# Mutating a nanobody against a carrier domain-containing protein

The target was a carrier domain-containing protein from Pseudomonadota, or possibly one domain of it.

Target sequence: MTEDEIRAAVLAALTGVAPDIEDETVDPATPFRDQFDFDSMDLLNFAIALHRSLGVEIPEIDYPKVASLEGCLGYLSGKLQDA

Starting nanobody (VHH) sequence: QVQLQESGGGLVQAGGSLRLSCAASGRPFIIVEMGWYRQAPGKEREFVATIDLMDTTNYADSVKGRFTISRDNAKNTVYLQMNSLKPEDTAVYYCAAVAVDVVDDEVDVESGSEYWGQGTQVTVSS

The predicted pose of the binder on its target:
Amino acid sequence: MTEDEIRAAVLAALTGVAPDIEDETVDPATPFRDQFDFDSMDLLNFAIALHRSLGVEIPEIDYPKVASLEGCLGYLSGKLQDA
Amino acid sequence: QVQLQESGGGLVQAGGSLRLSCAASGRPFIIVEMGWYRQAPGKEREFVATIDLMDTTNYADSVKGRFTISRDNAKNTVYLQMNSLKPEDTAVYYCAAVAVDVVDDEVDVESGSEYWGQGTQVTVSS
């Protein structure tokens, strides 16, 4: 997958978990919690949504790595190349 | 379902340090938030520190700069590093966690519960 395709999947998953994000610009470097009303339950549901859409299982130890858009792009591009 | 076991308590002189550990075990779960509370004799239990899935930490004002919470999710363990201890830090320290089950990649929100350990005594002598 291209980085643009991964970004689209991540943004779709974010919007699925927190629909209010749909109308907002996401700052890639800022943790979701720091720019949205985004709690640990939202992160949990987000990780599960990514697993369903991209087939990448995200172990609990890696959840801090996917708590921002930039983190997601780096993490998922690495995992998807290994798939 | 989740069982919490504290360790690392003991007797220490004022100005000293202790490191508490809390290990979580049980069926498959995700710990949403984990933390430490303490209760001195004759006082209400008070918040000390928490850490969540995003590694966001919160501390009581009385311990900021002296205590550090951290976690090792590979071992389902949280730590409380307590430095510059004072006699007023004397209490039973309880580990607490909020955890949920994950079944077939679905979060079971009804499984979400608070869990508490048995407590570990910390005594700071002057």

The site was mostly helical, with a hydrophobic surface formed by target M41, L43, L44, I48 and Y63, and charges supplied by target R33 and E60. The binder's CDR1 lay against target M41, L44 and E60, its CDR2 between target R33 and P64, and its CDR3 along the stretch from target M41 to R52.

All structures and effects were computed, not measured, by predicting complexes and comparing their interfaces. Each candidate was judged against the best design so far, called the parent sequence. Numbering runs sequentially along each chain rather than by an antibody scheme, and residues belong to the binder unless marked as the target's.

## V102I and V109P

In CDR3, V102 grazed target I48 and V109 rested against target M41. Together, V102I and V109P likely made the binder neither tighter nor looser than the parent sequence, and they were not kept. I102 had no lasting contact, while P109 still met target M41, suggesting that one small nonpolar side chain had stood in for another.

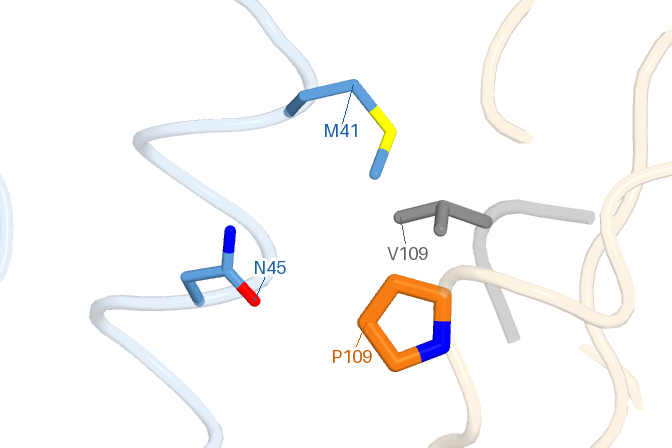
V109P beside target M41 and N45, with the old side chain in gray, the new one in orange and target residues in blue. Here and below, any dashes link polar atoms that lie close in one sampled model; some don't hold up in repeat predictions, and the text doesn't count them.

## V109P

V109, which lay on target M41, was next mutated alone. With V109P in place, predicted binding stayed level, and the parent sequence was retained. The proline lay against target N45 instead, apparently an even trade.

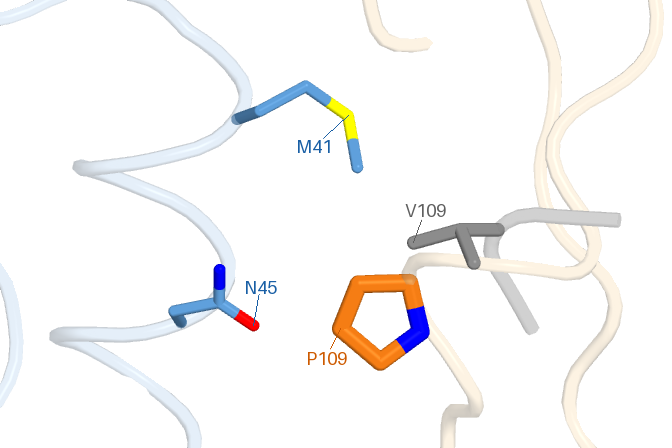
V109P with target M41 and N45.

## F29V, I31N, M54Y and D55A

In CDR1, F29 brushed target E60, to which I31 made a backbone hydrogen bond. In CDR2, M54 sat among target R33, F38, D39, L43 and A67, and D55 lay against target P64. Once F29V, I31N, M54Y and D55A were made, the modelled interaction was strengthened, and this candidate became the parent sequence.

Y54 occupied much the same place as the methionine but also hydrogen-bonded to the backbone of target R33 and F38. V29 and N31 kept their predecessors' contacts, and A55 only skimmed target P64. Elsewhere, framework R71 gained a salt bridge with target E60, and V102 and D105 settled against target I48. Tyrosine, which combines a broad ring with a hydroxyl, was a plausible contributor, but no single mutation could be credited.

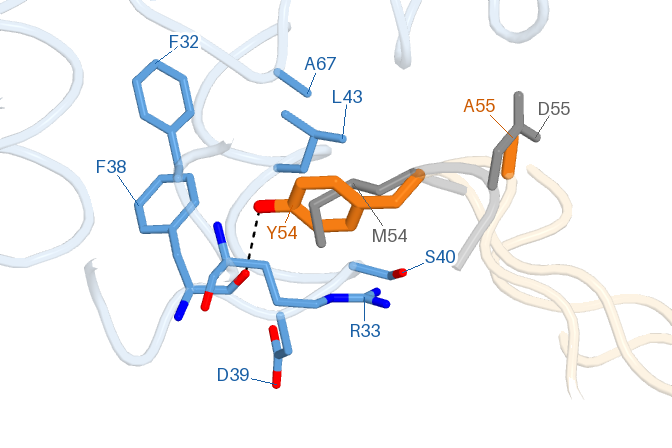
M54Y and D55A with target R33, F38, L43, A67 and neighbouring residues.

## V107T

V107 in CDR3 leaned on target L44. The candidate carrying V107T was predicted to outperform the parent sequence in binding, and replaced it. T107 itself made only glancing contact with target R52. However, I30 now reached target Y63, and N31 added packing and further hydrogen bonding with target E60, while L53 left target E60 and D105 left target I48. Threonine is a polar counterpart of valine, and its benefit may have come indirectly, through a better seating of CDR1.

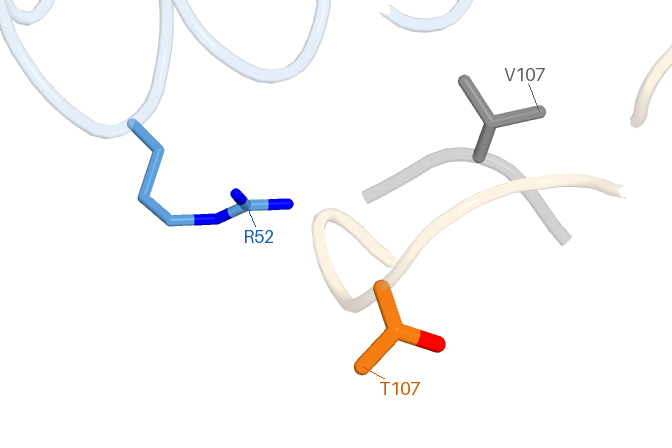
V107T near target R52, with the old binder laid onto the new pose.

## Y54M and V102I

Y54 was hydrogen-bonded to the backbone of target R33 and F38, whereas V102 now had no regular partner. With Y54M and V102I, predicted binding suffered greatly, and both were discarded. The binder could not be placed reliably, so there were no new contacts to interpret. Loss of the tyrosine was the likelier cause, since V102I had been part of a neutral pair earlier.

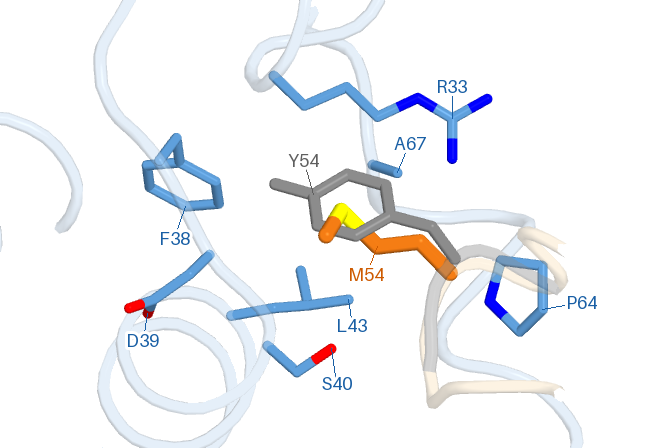
Y54M with target R33, F38, D39, S40, L43, P64 and A67.

## N31I and Y54M

N31 engaged target E60 through hydrogen bonds and packing, and Y54 held the backbone of target R33 and F38. Binding was computed for the reversions N31I and Y54M, which hurt it severely, so the parent sequence stood.

I31 scarcely reached target E60, and M54 packed in the tyrosine's place without its hydrogen bonds. I30 also lost target Y63. New contacts of L53 with target E60 and V109 with target L44 seemingly could not replace these interactions, though the cost of each mutation was not separated.

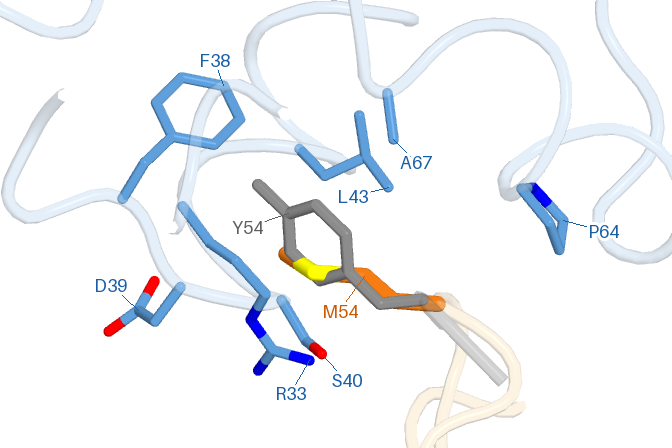
Y54M amid target R33, F38, L43, A67 and nearby residues.

## V109P

In the current parent sequence, V109 made a backbone hydrogen bond to target N45. Here V109P likely made the nanobody a looser binder, and it was not adopted. P109 had no persistent contact. T107 gained contacts with target L44 and N45, but I30 lost target Y63 and N31 lost part of its hold on target E60. Proline lacks an amide hydrogen and restricts the backbone, which may have mattered more now that this position had a hydrogen bond to lose.

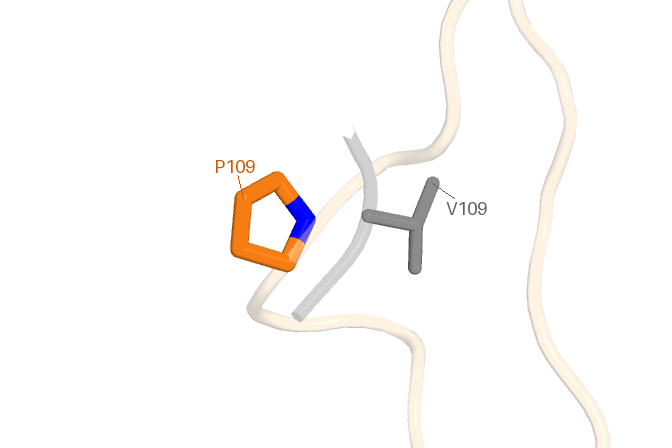
V109P with the old binder laid onto the new pose and no target residue close enough to draw.

## D105G and V109P

In CDR3, D105 was hydrogen-bonded to target H51, and V109 had its backbone bond to target N45. With D105G and V109P in place, predicted binding rose, and both were carried forward. G105 only brushed target H51 and E57, P109 lay against target I48, and V100 lost its contact with target M41.

This candidate differed from the preceding one only by D105G, so the glycine helped, at least alongside proline. Its flexibility may have let the loop set the rigid proline ring on a hydrophobic partner without disturbing CDR1.

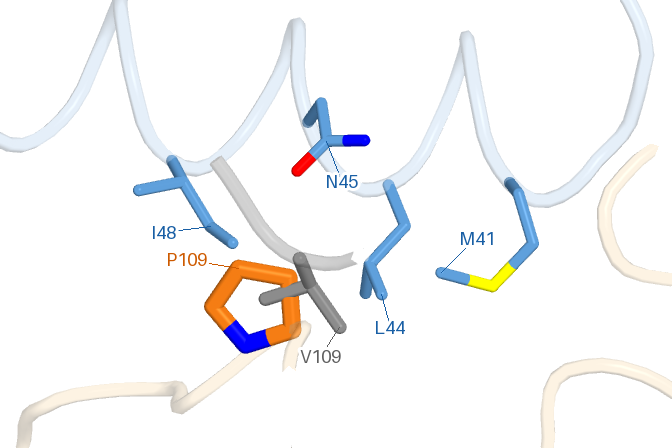
V109P with target M41, L44, N45 and I48.

## V29R and T107W

V29 lightly touched target E60, and T107 now rested on target I48. Once V29R and T107W were made, the modelled interaction was badly undermined, and neither was kept. R29 formed no salt bridge with target E60, remaining at its fringe. W107 met target M41 and hydrogen-bonded to target N45, but P109 lost target I48 and I30 lost target E60 and Y63. The bulky indole may have displaced these contacts, although the arginine could have shared the blame.

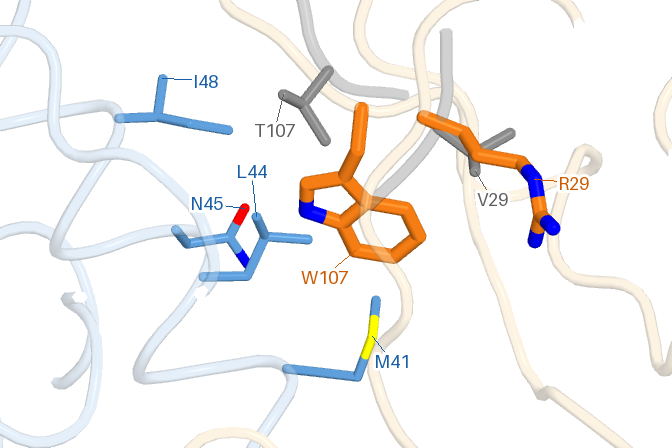
T107W and V29R with target M41, L44, N45 and I48, the old binder laid onto the new pose.

## A55L

A55 in CDR2 was just within reach of target P64. The candidate carrying A55L was predicted to bind far less well than the parent sequence and was dropped. No dependable arrangement of the complex emerged, so contacts could not explain the result. Possibly leucine needed more room than was available beside Y54.

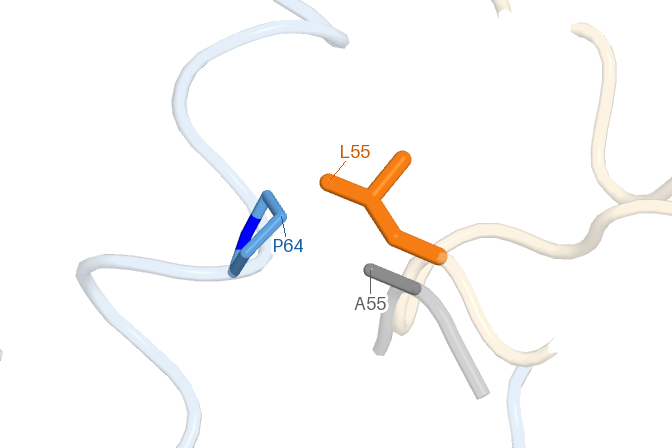
A55L beside target P64.

## E110G and G112L

Neither E110 nor G112, both in CDR3, touched the target consistently. With E110G and G112L, predicted binding improved, giving a new parent sequence. L112 packed against target M41, G110 stayed out of contact, and D52 lost its hydrogen bond to target S40. Leucine suits the pliable, nonpolar side chain of methionine and may have supplied the gain, but the removal of a charge or the added flexibility at position 110 could also have contributed.

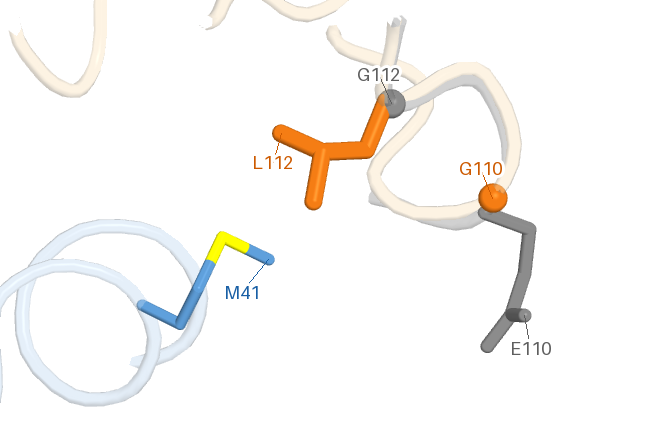
G112L and E110G with target M41.

## Y54M and T56D

Y54 retained its bonds to the target backbone and lay against target R33, L43 and A67, while T56 grazed target R33. Binding was modelled for Y54M and T56D, which weakened it greatly, and the pair was rejected.

D56 formed a salt bridge with target R33, and T107 gained target L44. Yet M54 offered only packing, and A55 and R71 no longer packed against target P64 and E60, respectively. The new charge pair apparently did not make up for the tyrosine, though its own effect remained unknown.

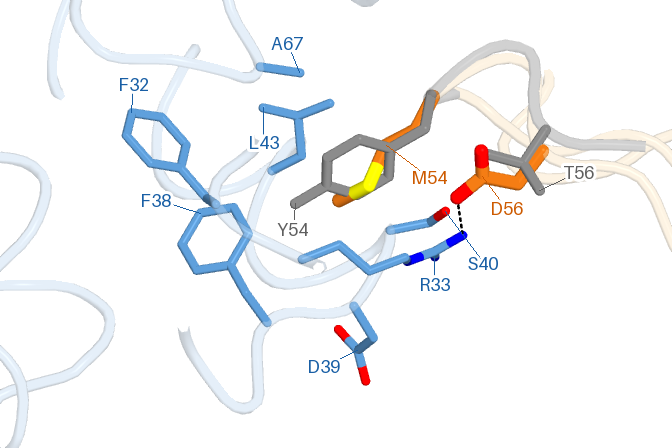
Y54M and T56D with target R33, F38, D39, L43 and their neighbours.

## T107Y and P109G

T107 and P109 both rested against target I48. T107Y and P109G likely made a much looser binder, leaving the parent sequence unchanged. Y107 kept target I48, but G109 found no stable contact. In CDR1, I30 lost target Y63, V32 lost target M41, and N31 lost a hydrogen bond to target E60. Added bulk, a slacker loop or both may have shifted the binder on the site.

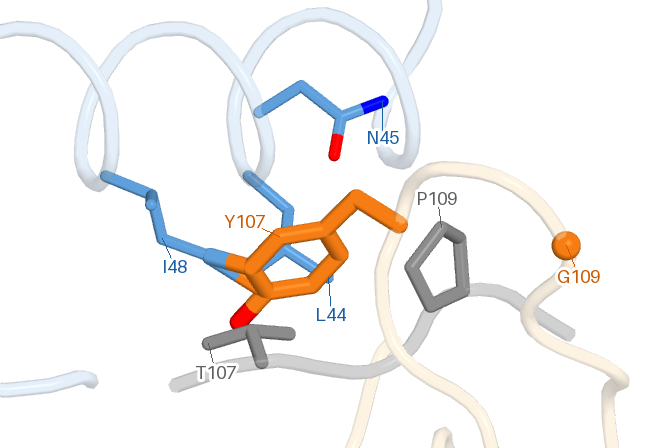
T107Y and P109G with target L44, N45 and I48, the old binder laid onto the new pose.

## Y54E

Y54 lay among target R33, L43 and A67, bonded to the backbone of target R33 and F38. With Y54E in place, predicted binding fell sharply, and the mutation was set aside. The complex could not be modelled with confidence. Although target R33 offered a positive charge, glutamate was probably a poor match for a partly hydrophobic niche, having neither a ring nor a side-chain hydrogen-bond donor.

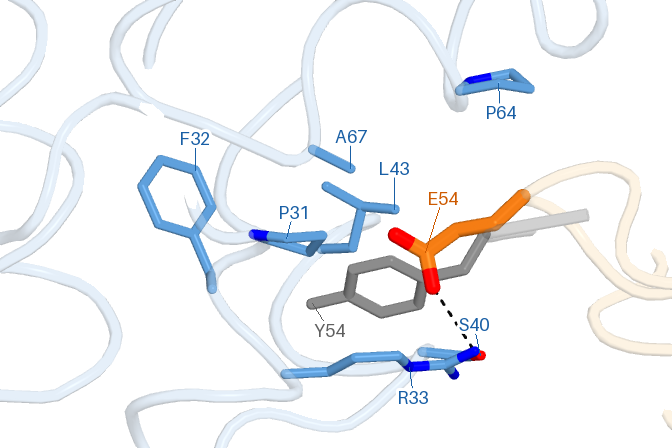
Y54E with target P31, F32, R33, S40, L43, P64 and A67.

## D52S

D52 in CDR2 formed a salt bridge with target R33. Once D52S was made, the predicted interaction was severely undermined, and the aspartate was retained. No trustworthy binding geometry was found. Serine is shorter and uncharged, so the result suggested that the salt bridge helped anchor CDR2.

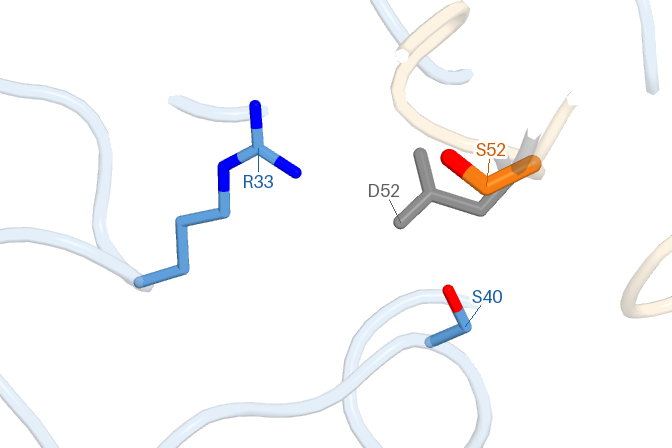
D52S with target R33 and S40.

## N31I and Y54M

N31 still hydrogen-bonded to target E60, and Y54 to the backbone of target R33 and F38. The candidate carrying N31I and Y54M fell far short of the parent sequence in predicted binding and was not kept. This time the binder's position was too uncertain to assign contacts. The intervening CDR3 changes apparently could not compensate for reverting this pair.

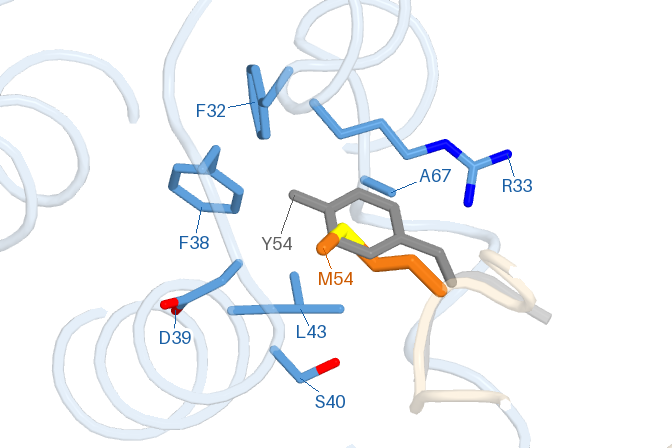
Y54M with target F32, R33, F38, D39, S40, L43 and A67.

## A55F and G105D

A55 now sat against target P64, and G105 skimmed target H51 and E57. With A55F and G105D, expected binding suffered heavily, and the parent sequence stayed. No reliable complex was obtained. Either mutation could have been responsible: phenylalanine added bulk where leucine had fared poorly, and aspartate removed the glycine that had helped alongside P109.

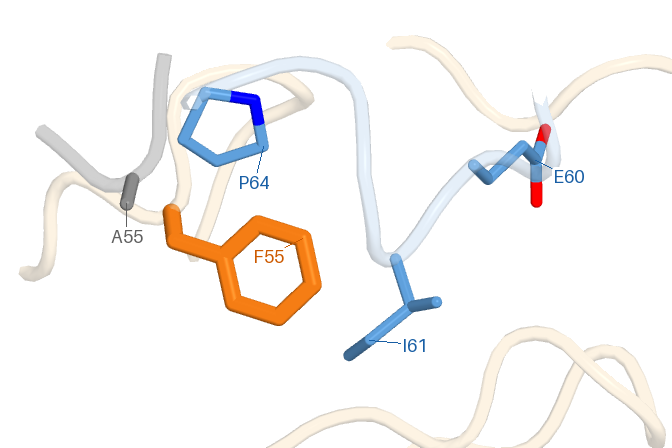
A55F with target E60, I61 and P64.

## T107W

T107 lay on target I48. Binding was computed for T107W alone, which hurt it greatly, and threonine was kept. W107 spread over target M41, L44, N45 and I48 and hydrogen-bonded to target N45, while E106 gained a salt bridge with target R52. However, I30 lost target Y63, L53 lost target L44, and N31 lost a hydrogen bond to target E60. The large ring seemed to gain its local contacts at the expense of CDR1 and CDR2.

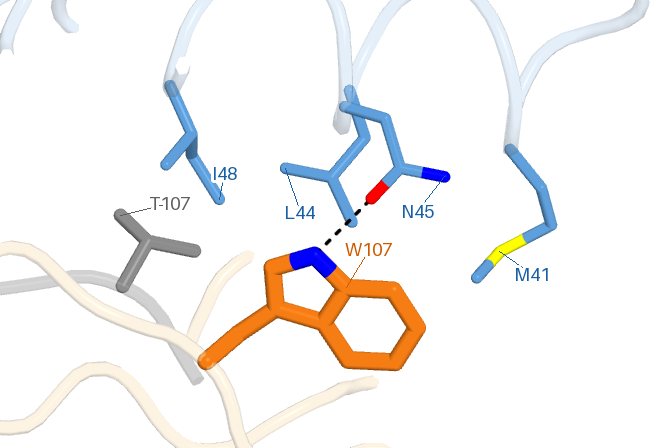
T107W with target M41, L44, N45 and I48.

## The final design and the target's preferences

The best design was the candidate that introduced E110G and G112L, having inherited F29V, I31N, M54Y, D55A, D105G, V107T and V109P. It was predicted to bind far better than the starting nanobody, and its interface was modelled with confidence.

Final sequence: QVQLQESGGGLVQAGGSLRLSCAASGRPVINVEMGWYRQAPGKEREFVATIDLYATTNYADSVKGRFTISRDNAKNTVYLQMNSLKPEDTAVYYCAAVAVDVVDGETDPGSLSEYWGQGTQVTVSS

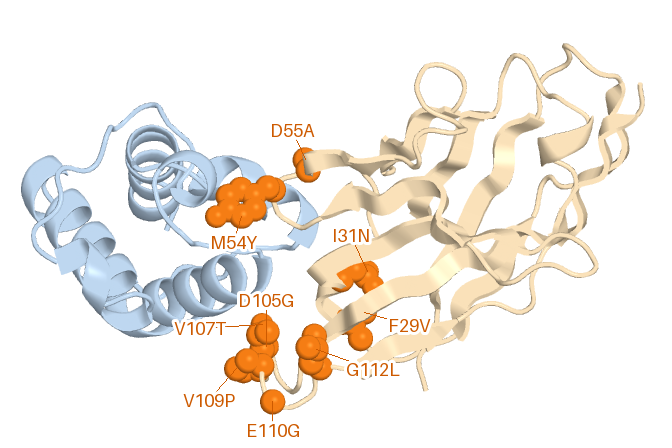
The final complex, with the target in pale blue, the binder in pale orange and side chains that differ from the start as orange spheres.

The predictions favored polar anchors around a hydrophobic centre. The clearest were in CDR2: an acidic residue at position 52 paired with target R33, and a tyrosine at 54 that both packed and hydrogen-bonded to the backbone of target R33 and F38. N31 and R71 held target E60, although neither was tested alone. Nonpolar I30, V32, L53, V100 and L112 covered target M41, L44 and Y63. The predictions also favored a small alanine at 55 against target P64, and compact T107 and P109 against target I48, with the proline accompanied by glycine at 105.

They disfavored removing the charge at 52, replacing the tyrosine at 54 with glutamate or, in every combination tried, methionine, and placing large hydrophobic side chains at 55 or aromatic rings at 107. New CDR3 contacts were a poor exchange whenever they came with a loss of CDR1 contacts to target E60 and Y63.